Minibinder variants against a type II toxin-antitoxin system RelE/ParE family toxin

Target toxin: MKPITFVGDSLDRLREFPEDARASAGHQPHQVQQGRLPDDWKPMTTIGQGVCEIRVREESGAFRVIYLATLPDAVLVLHAFRKKTQKTPQRDIDLARHRLSLWRS

Starting binder: NAEEEYRKFSPQEKLNPLEGHLAIFIAIFKASGAITEEDAKEIVSLFEEYKKTGDFKKFLRKLKKNFPNLYKAYMRILKQ

This is the structural model for those sequences.
Amino acid sequence: MKPITFVGDSLDRLREFPEDARASAGHQPHQVQQGRLPDDWKPMTTIGQGVCEIRVREESGAFRVIYLATLPDAVLVLHAFRKKTQKTPQRDIDLARHRLSLWRS
Amino acid sequence: NAEEEYRKFSPQEKLNPLEGHLAIFIAIFKASGAITEEDAKEIVSLFEEYKKTGDFKKFLRKLKKNFPNLYKAYMRILKQ
């Protein structure tokens, strides 16, 4: 399996996501936890070729993971964040683009 | 536009995005508590078997049987 490289603080952001969910899922079978599954996906070519965003719907909002999966030897997680609107904020797009450019340099 | 690139790939060329998407889903499911570390290792083992044999249908069948929630999420991405 290709390793995942977490750029910047993206791992810390991803770890914050499950704390909100643990209180509601503590006694449920694995199948009942489907509300935390990815429920939408889109390309983010303005960030870079092959960059994608996955949305995970949860009770308090939507969680996003911006990643690049097409590299031969790795998966990059460029950013993970919670947003309260349908549109990805420009600051999060810019951060992911900046992190990708730094990683490639 | 990754969806368009995925549709254009040959079976071997599709291996790269298949592995990357699966890796992210394993990470999300593990972080959310939907699967254990041991579950994650089993899913990785199933995918490594697919890489060796080329039998994607067998991988999907085993994933569906053993990890139906992850299978449903994975198939949604692959079908888009």

All structures and binding outcomes here are computed predictions, with no affinity measurements behind them.

1. Problem: The starting binder is the first reference. Its A31, in helix 2, only grazes target P18. What does A31->L do? Solution: Predicted binding is stronger, and this variant becomes the reference. L31 rests against target L14, while binder N16 gains contact with target T70. The longer nonpolar side chain probably reaches a hydrophobic surface that alanine leaves uncovered.

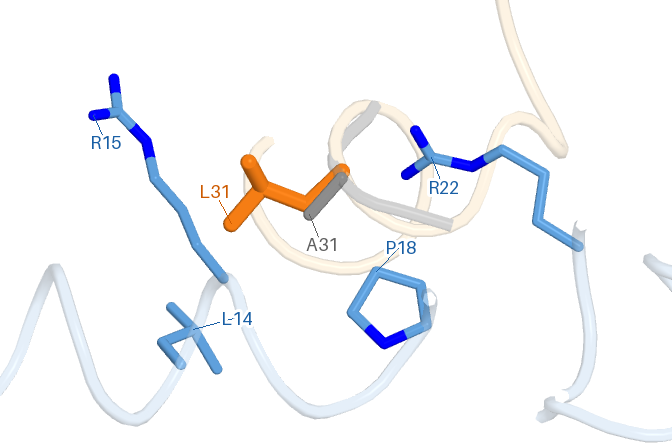
A31->L, with the old side chain in gray, the new one in orange, and target L14, R15, P18 and R22 in blue. The close-ups each come from a single predicted structure, whose polar contacts are dashed; the text follows the consensus of the predictions, so the two can differ.

2. Problem: Binder L31 now lies against target L14. How does L31->K compare? Solution: The variant scores far below the reference, so leucine stays. No reliable bound arrangement emerges from which to read contacts. A likely cause is the cost of bringing a charged group, which prefers water, onto a nonpolar patch.

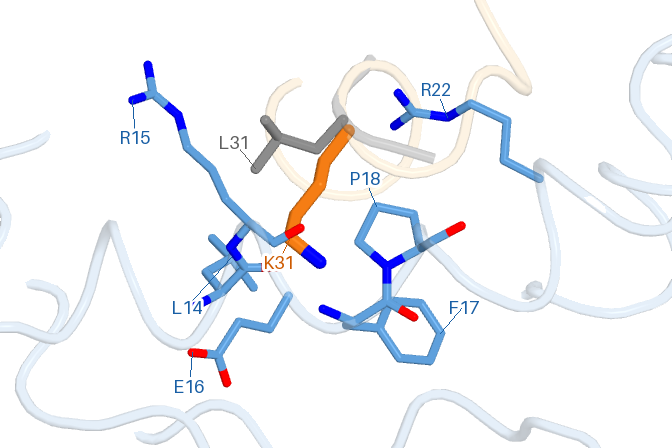
L31->K, superimposed on the earlier design's pose, near target L14, R15, F17 and P18.

3. Problem: In binder helix 2, F29 contacts target L37 and P38, while S32 just brushes target P18, V32 and R36. What follows from F29->M/S32->F? Solution: The pair comes out ahead in the prediction, and both mutations are kept. M29 retains target L37, and F32 meets target F17, P18, R36, V56 and F63. Binder N16 adds a hydrogen bond to target K2, though contacts from binder A23, I24 and I28 are lost. Filling a largely hydrophobic site with a ring plausibly explains the gain, but neither mutation is tested alone.

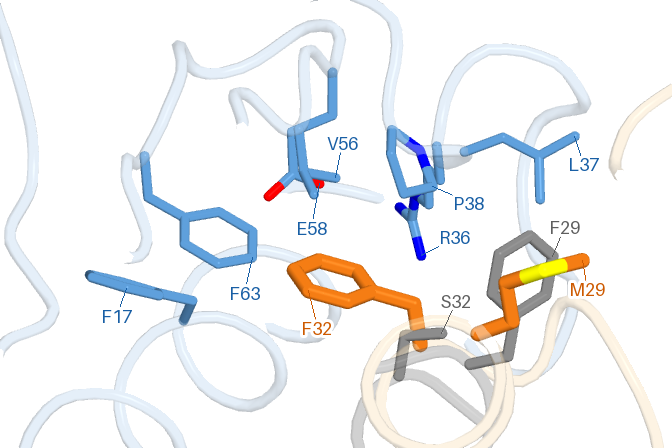
F29->M/S32->F among target F17, R36, L37, P38, V56 and F63.

4. Problem: Binder P17, early in helix 2, makes only glancing contact with target A69 and T70. What is the effect of P17->A? Solution: It is predicted to be beneficial and is carried forward. Alanine is just as loosely engaged, but binder F9 now reaches target Q49 and T70. Binder N16 gains target L71 and gives up a hydrogen bond to target K2, and binder H21 loses target A69. The benefit may be indirect, with removal of a rigid proline letting the helix settle differently.

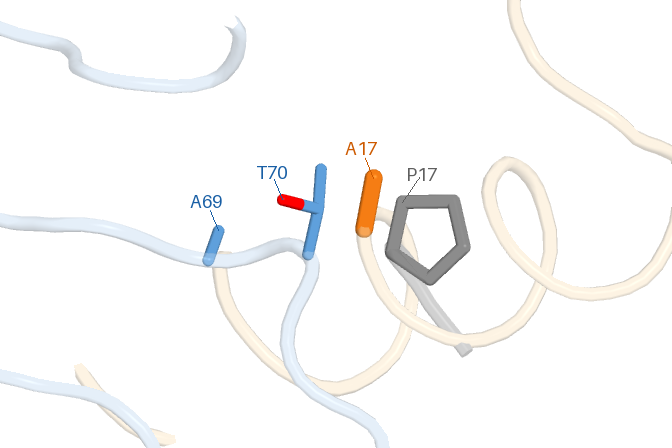
P17->A beside target A69 and T70.

5. Problem: In binder helix 2, E19 lies against target M1 and K2 and hydrogen-bonds to the K2 backbone. Binder H21 contacts target W41 and Y67, hydrogen-bonding to the latter. How does E19->A/H21->S fare? Solution: Predicted binding is much weaker, and the reference stands. The binder cannot be placed on the target with confidence. The shorter side chains probably sacrifice both packing and hydrogen bonds, although each mutation's share is unknown.

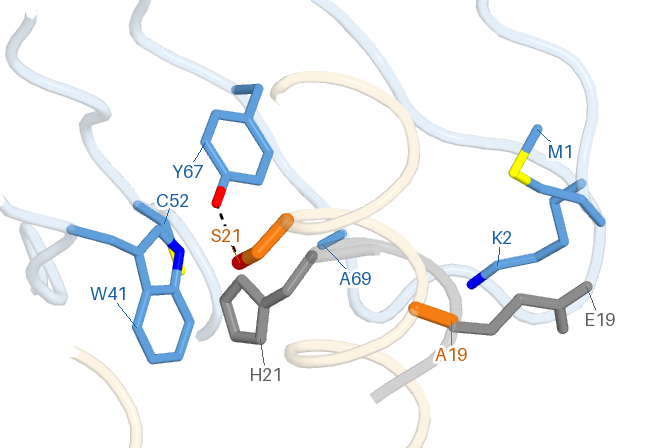
E19->A/H21->S with target M1, K2, W41 and Y67.

6. Problem: Binder E19 engages target M1 and K2, and its helix neighbor G20 sits at the edge of contact with target K2, Y67, A69 and V75. What happens with E19->Q/G20->W? Solution: The variant comes out far behind in the prediction and is dropped. It yields no dependable model of the complex. Tryptophan may not fit where glycine lets the helix approach the target closely, but losing the charge at position 19 could also matter.

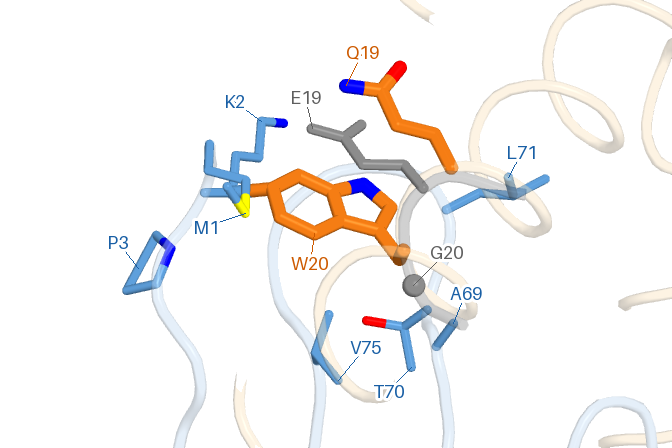
E19->Q/G20->W near target M1, K2, A69 and V75.

7. Problem: Binder A27, in helix 2, scarcely reaches target I4, and binder F47, in helix 3, rests on target M1. Where does A27->L/F47->W rank? Solution: It scores above the reference and replaces it. L27 contacts target I4 and F6, while W47 stays on target M1. Binder A23 also regains target I4, and binder I26 meets target M1. Fuller hydrophobic coverage of the target's N-terminal stretch is a reasonable explanation, with the credit belonging to the pair.

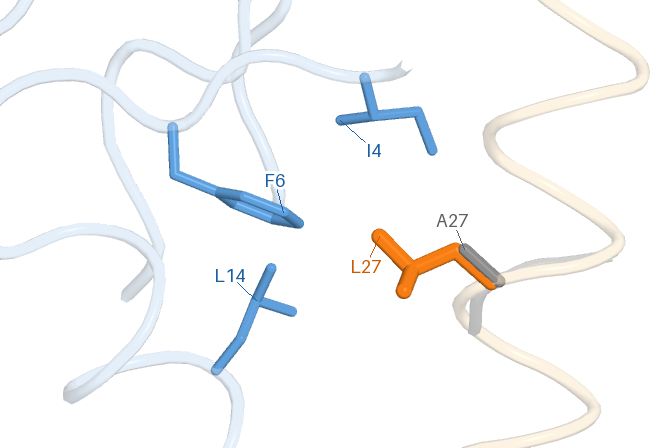
A27->L facing target I4, F6 and L14.

8. Problem: Binder I77, in helix 5, leans on target W41. What does I77->M do? Solution: The mutation is predicted to be neutral, and isoleucine is retained. M77 touches the same tryptophan, and binder I24 picks up target I54. Either nonpolar side chain seems adequate against this ring.

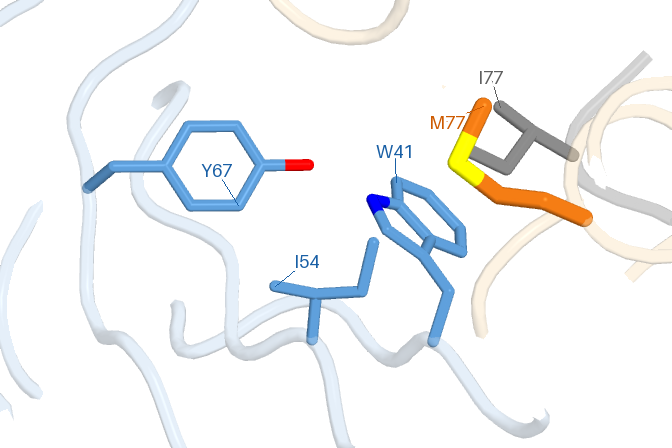
I77->M with target W41, I54 and Y67.

9. Problem: Binder R76, also in helix 5, lies along target D39 and hydrogen-bonds to its backbone. How does R76->K compare? Solution: Predicted binding is about the same, so the reference is unchanged. Lysine keeps the positive charge but loses the hydrogen bond and most of the contact with target D39. This suggests that the bond contributes little, perhaps because water can replace it.

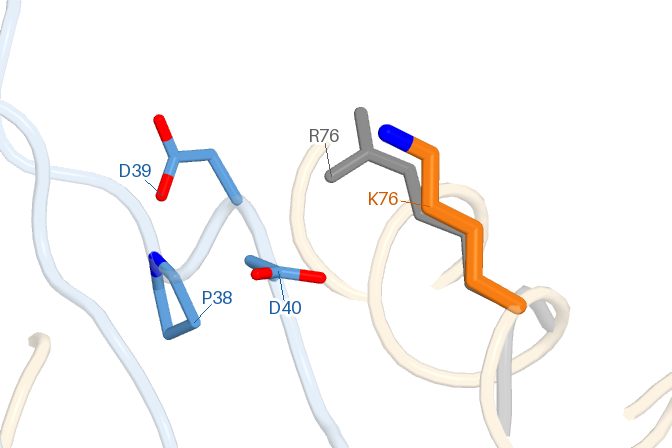
R76->K beside target P38, D39 and D40.

10. Problem: In binder helix 2, A17 skims target A69 and T70, and F25 contacts target P38 and I54. What results from A17->Q/F25->Y? Solution: The variant scores about level with the reference, and neither mutation is kept. Q17 reaches target T70, while Y25 holds target P38 but loses I54, which binder I24 now touches. Binder I28 and R76 lose packing against target V56 and D39, respectively. Gains and losses may cancel, or both mutations may matter little.

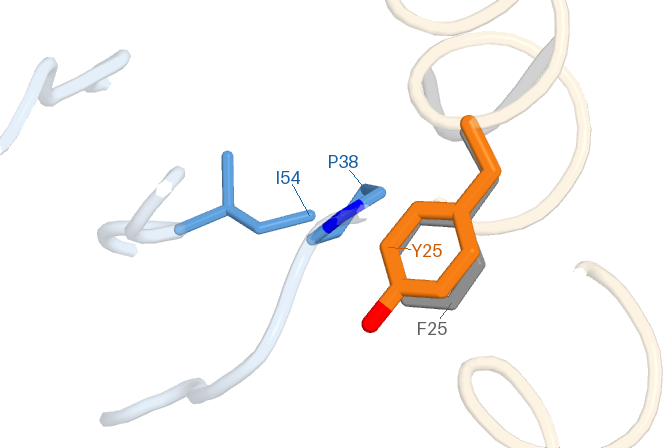
F25->Y next to target P38 and I54.

11. Problem: Binder L27 sits on the target strand residues I4 and F6. What is the effect of L27->F? Solution: The prediction is essentially a tie, and leucine remains. The ring keeps those partners and extends to target L11. Binder F9 and L31 gain target G50 and R15, respectively, while binder I28 loses target P38. The site appears to have room for an aromatic group, though leucine may already cover the useful surface.

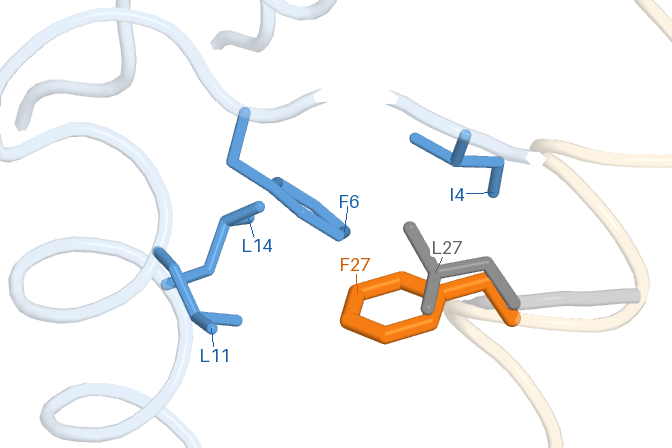
L27->F among target I4, F6, L11 and L14.

12. Problem: In the current reference, binder F32 contacts target F17, P18, R36 and V56. How does F32->W fare? Solution: It is predicted to be neutral and is not adopted. W32 adds target A21, E58 and F63 but leaves V56, and binder R76 no longer lies against target D39. Phenylalanine probably fills this site well enough that a broader ring adds little.

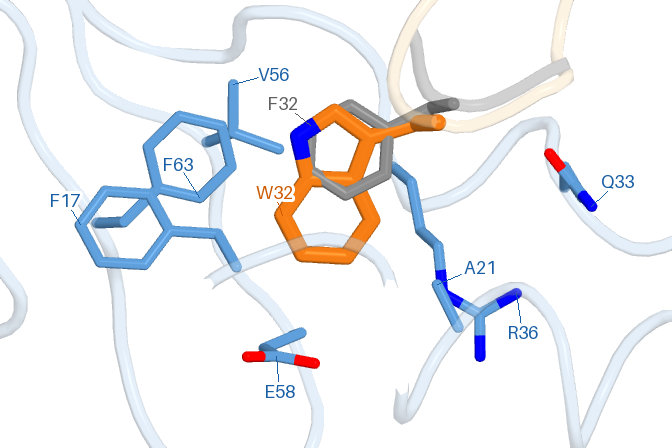
F32->W surrounded by target F17, A21, R36, V56, E58 and F63.

13. Problem: Binder F25 rests against target P38 and I54. What happens with F25->L? Solution: The variant comes out ahead in the prediction and becomes the reference. L25 keeps only target P38, and binder I28 and M29 lose target V56 and L37, respectively. However, binder F9 gains target G50, binder E13 gains target T70, and binder H21 regains target A69. Leucine's own contacts do not explain the result, but its smaller size may let the helix seat more favorably.

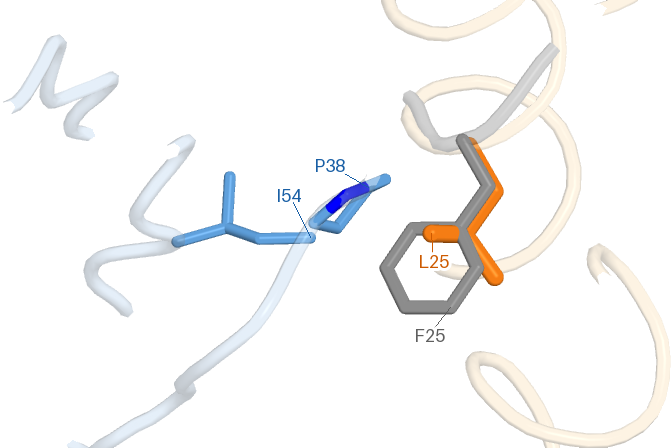
F25->L beside target P38 and I54.

14. Problem: F9, in a binder loop, touches the target loop residues Q49, G50 and T70. Where does F9->M rank? Solution: It scores about even with the reference, which keeps phenylalanine. M9 holds target Q49 and T70 but not G50. A flexible nonpolar chain can apparently stand in for the ring here.

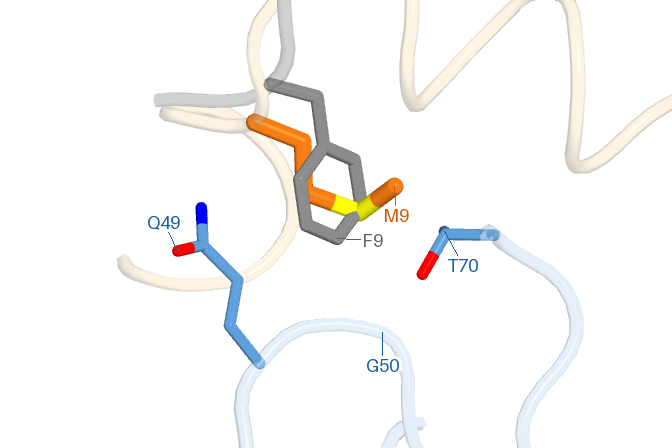
F9->M with target Q49, G50 and T70.

15. Problem: Binder A17 hardly meets target A69 and T70. Binder F32 contacts target F17, R36, V56 and F63, and its backbone hydrogen-bonds to R36. What follows from A17->W/F32->W? Solution: The pair is predicted to be deleterious and is discarded. W32 keeps those interactions and adds target P18 and A21. W17 lands on target T70, while binder E13 loses T70 and binder F9 loses target Q49 and G50. Since F32->W alone is neutral, crowding by W17 is the likelier cause, although that comparison uses an earlier reference.

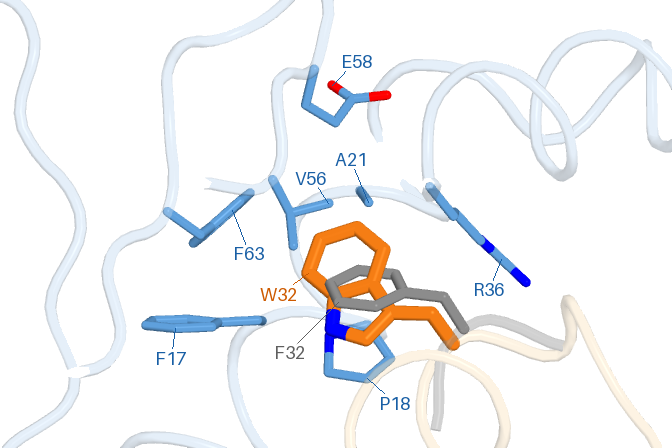
F32->W among target F17, P18, A21, R36, V56 and F63.

16. Problem: Binder F9 still lies against target Q49, G50 and T70. What does F9->Y do? Solution: Predicted binding is essentially unchanged, and the reference stays. Y9 keeps target G50 and T70 but loses Q49, and binder F32 gains target A21. Together with the methionine result, this suggests a tolerant loop position where a hydroxyl brings no advantage.

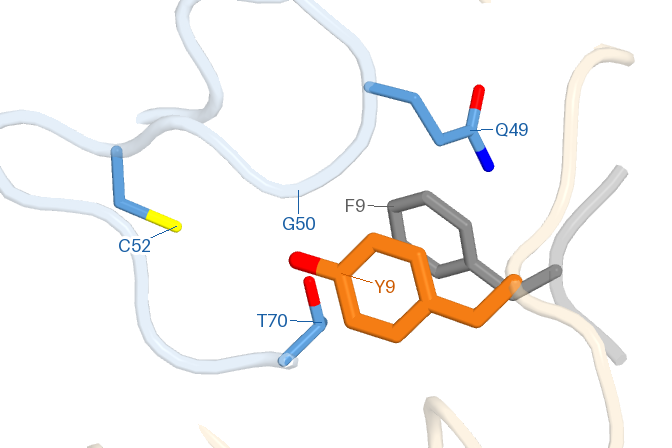
F9->Y near target Q49, G50, C52 and T70.

The best design overall is variant 13, which carries P17->A/F25->L/A27->L/F29->M/A31->L/S32->F/F47->W. Its predicted binding is much stronger than that of the starting binder, and its interface is modelled with confidence.

Final binder: NAEEEYRKFSPQEKLNALEGHLAILILIMKLFGAITEEDAKEIVSLWEEYKKTGDFKKFLRKLKKNFPNLYKAYMRILKQ

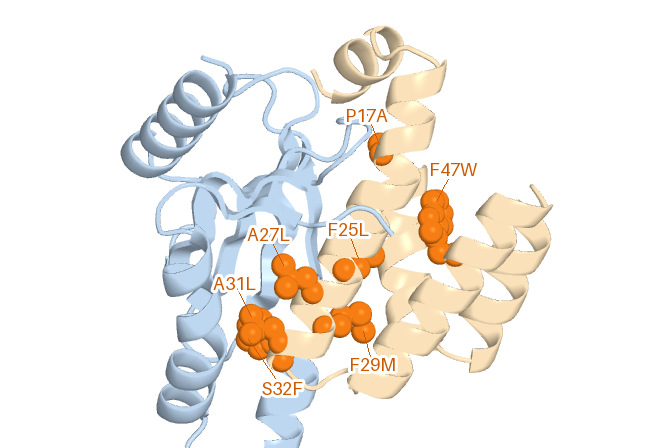
The whole final complex, with the target in pale blue, the binder in pale orange and the side chains that differ from the start as orange spheres.

Against this target, the predictions favor a binder whose helix 2 presents a long hydrophobic face. Leucine suits position 31, against target L14, F17 and P18. Position 32 takes phenylalanine or tryptophan near target F17, R36 and F63, and position 27 takes leucine or phenylalanine over target I4 and F6. At target P38, leucine is preferred to phenylalanine at binder position 25, with M29 alongside. Binder I24 and I28 cover target strand residues, while binder L22, A23, I26, V44 and W47 gather around target M1.

The favored designs also keep hydrogen bonds from binder E19 to the target K2 backbone and from binder H21 to target Y67, with glycine between them, although these positions are only changed in pairs. Alanine is preferred to proline at binder position 17, and positions 9, 76 and 77 tolerate the similar side chains tried.

The predictions argue most strongly against lysine at binder position 31, shortening E19 and H21 together, and combining Q19 with a bulky W20. Tryptophan at both 17 and 32 is also unfavorable. They favor filling the target's hydrophobic patches, but give no reward for further bulk once a patch is covered.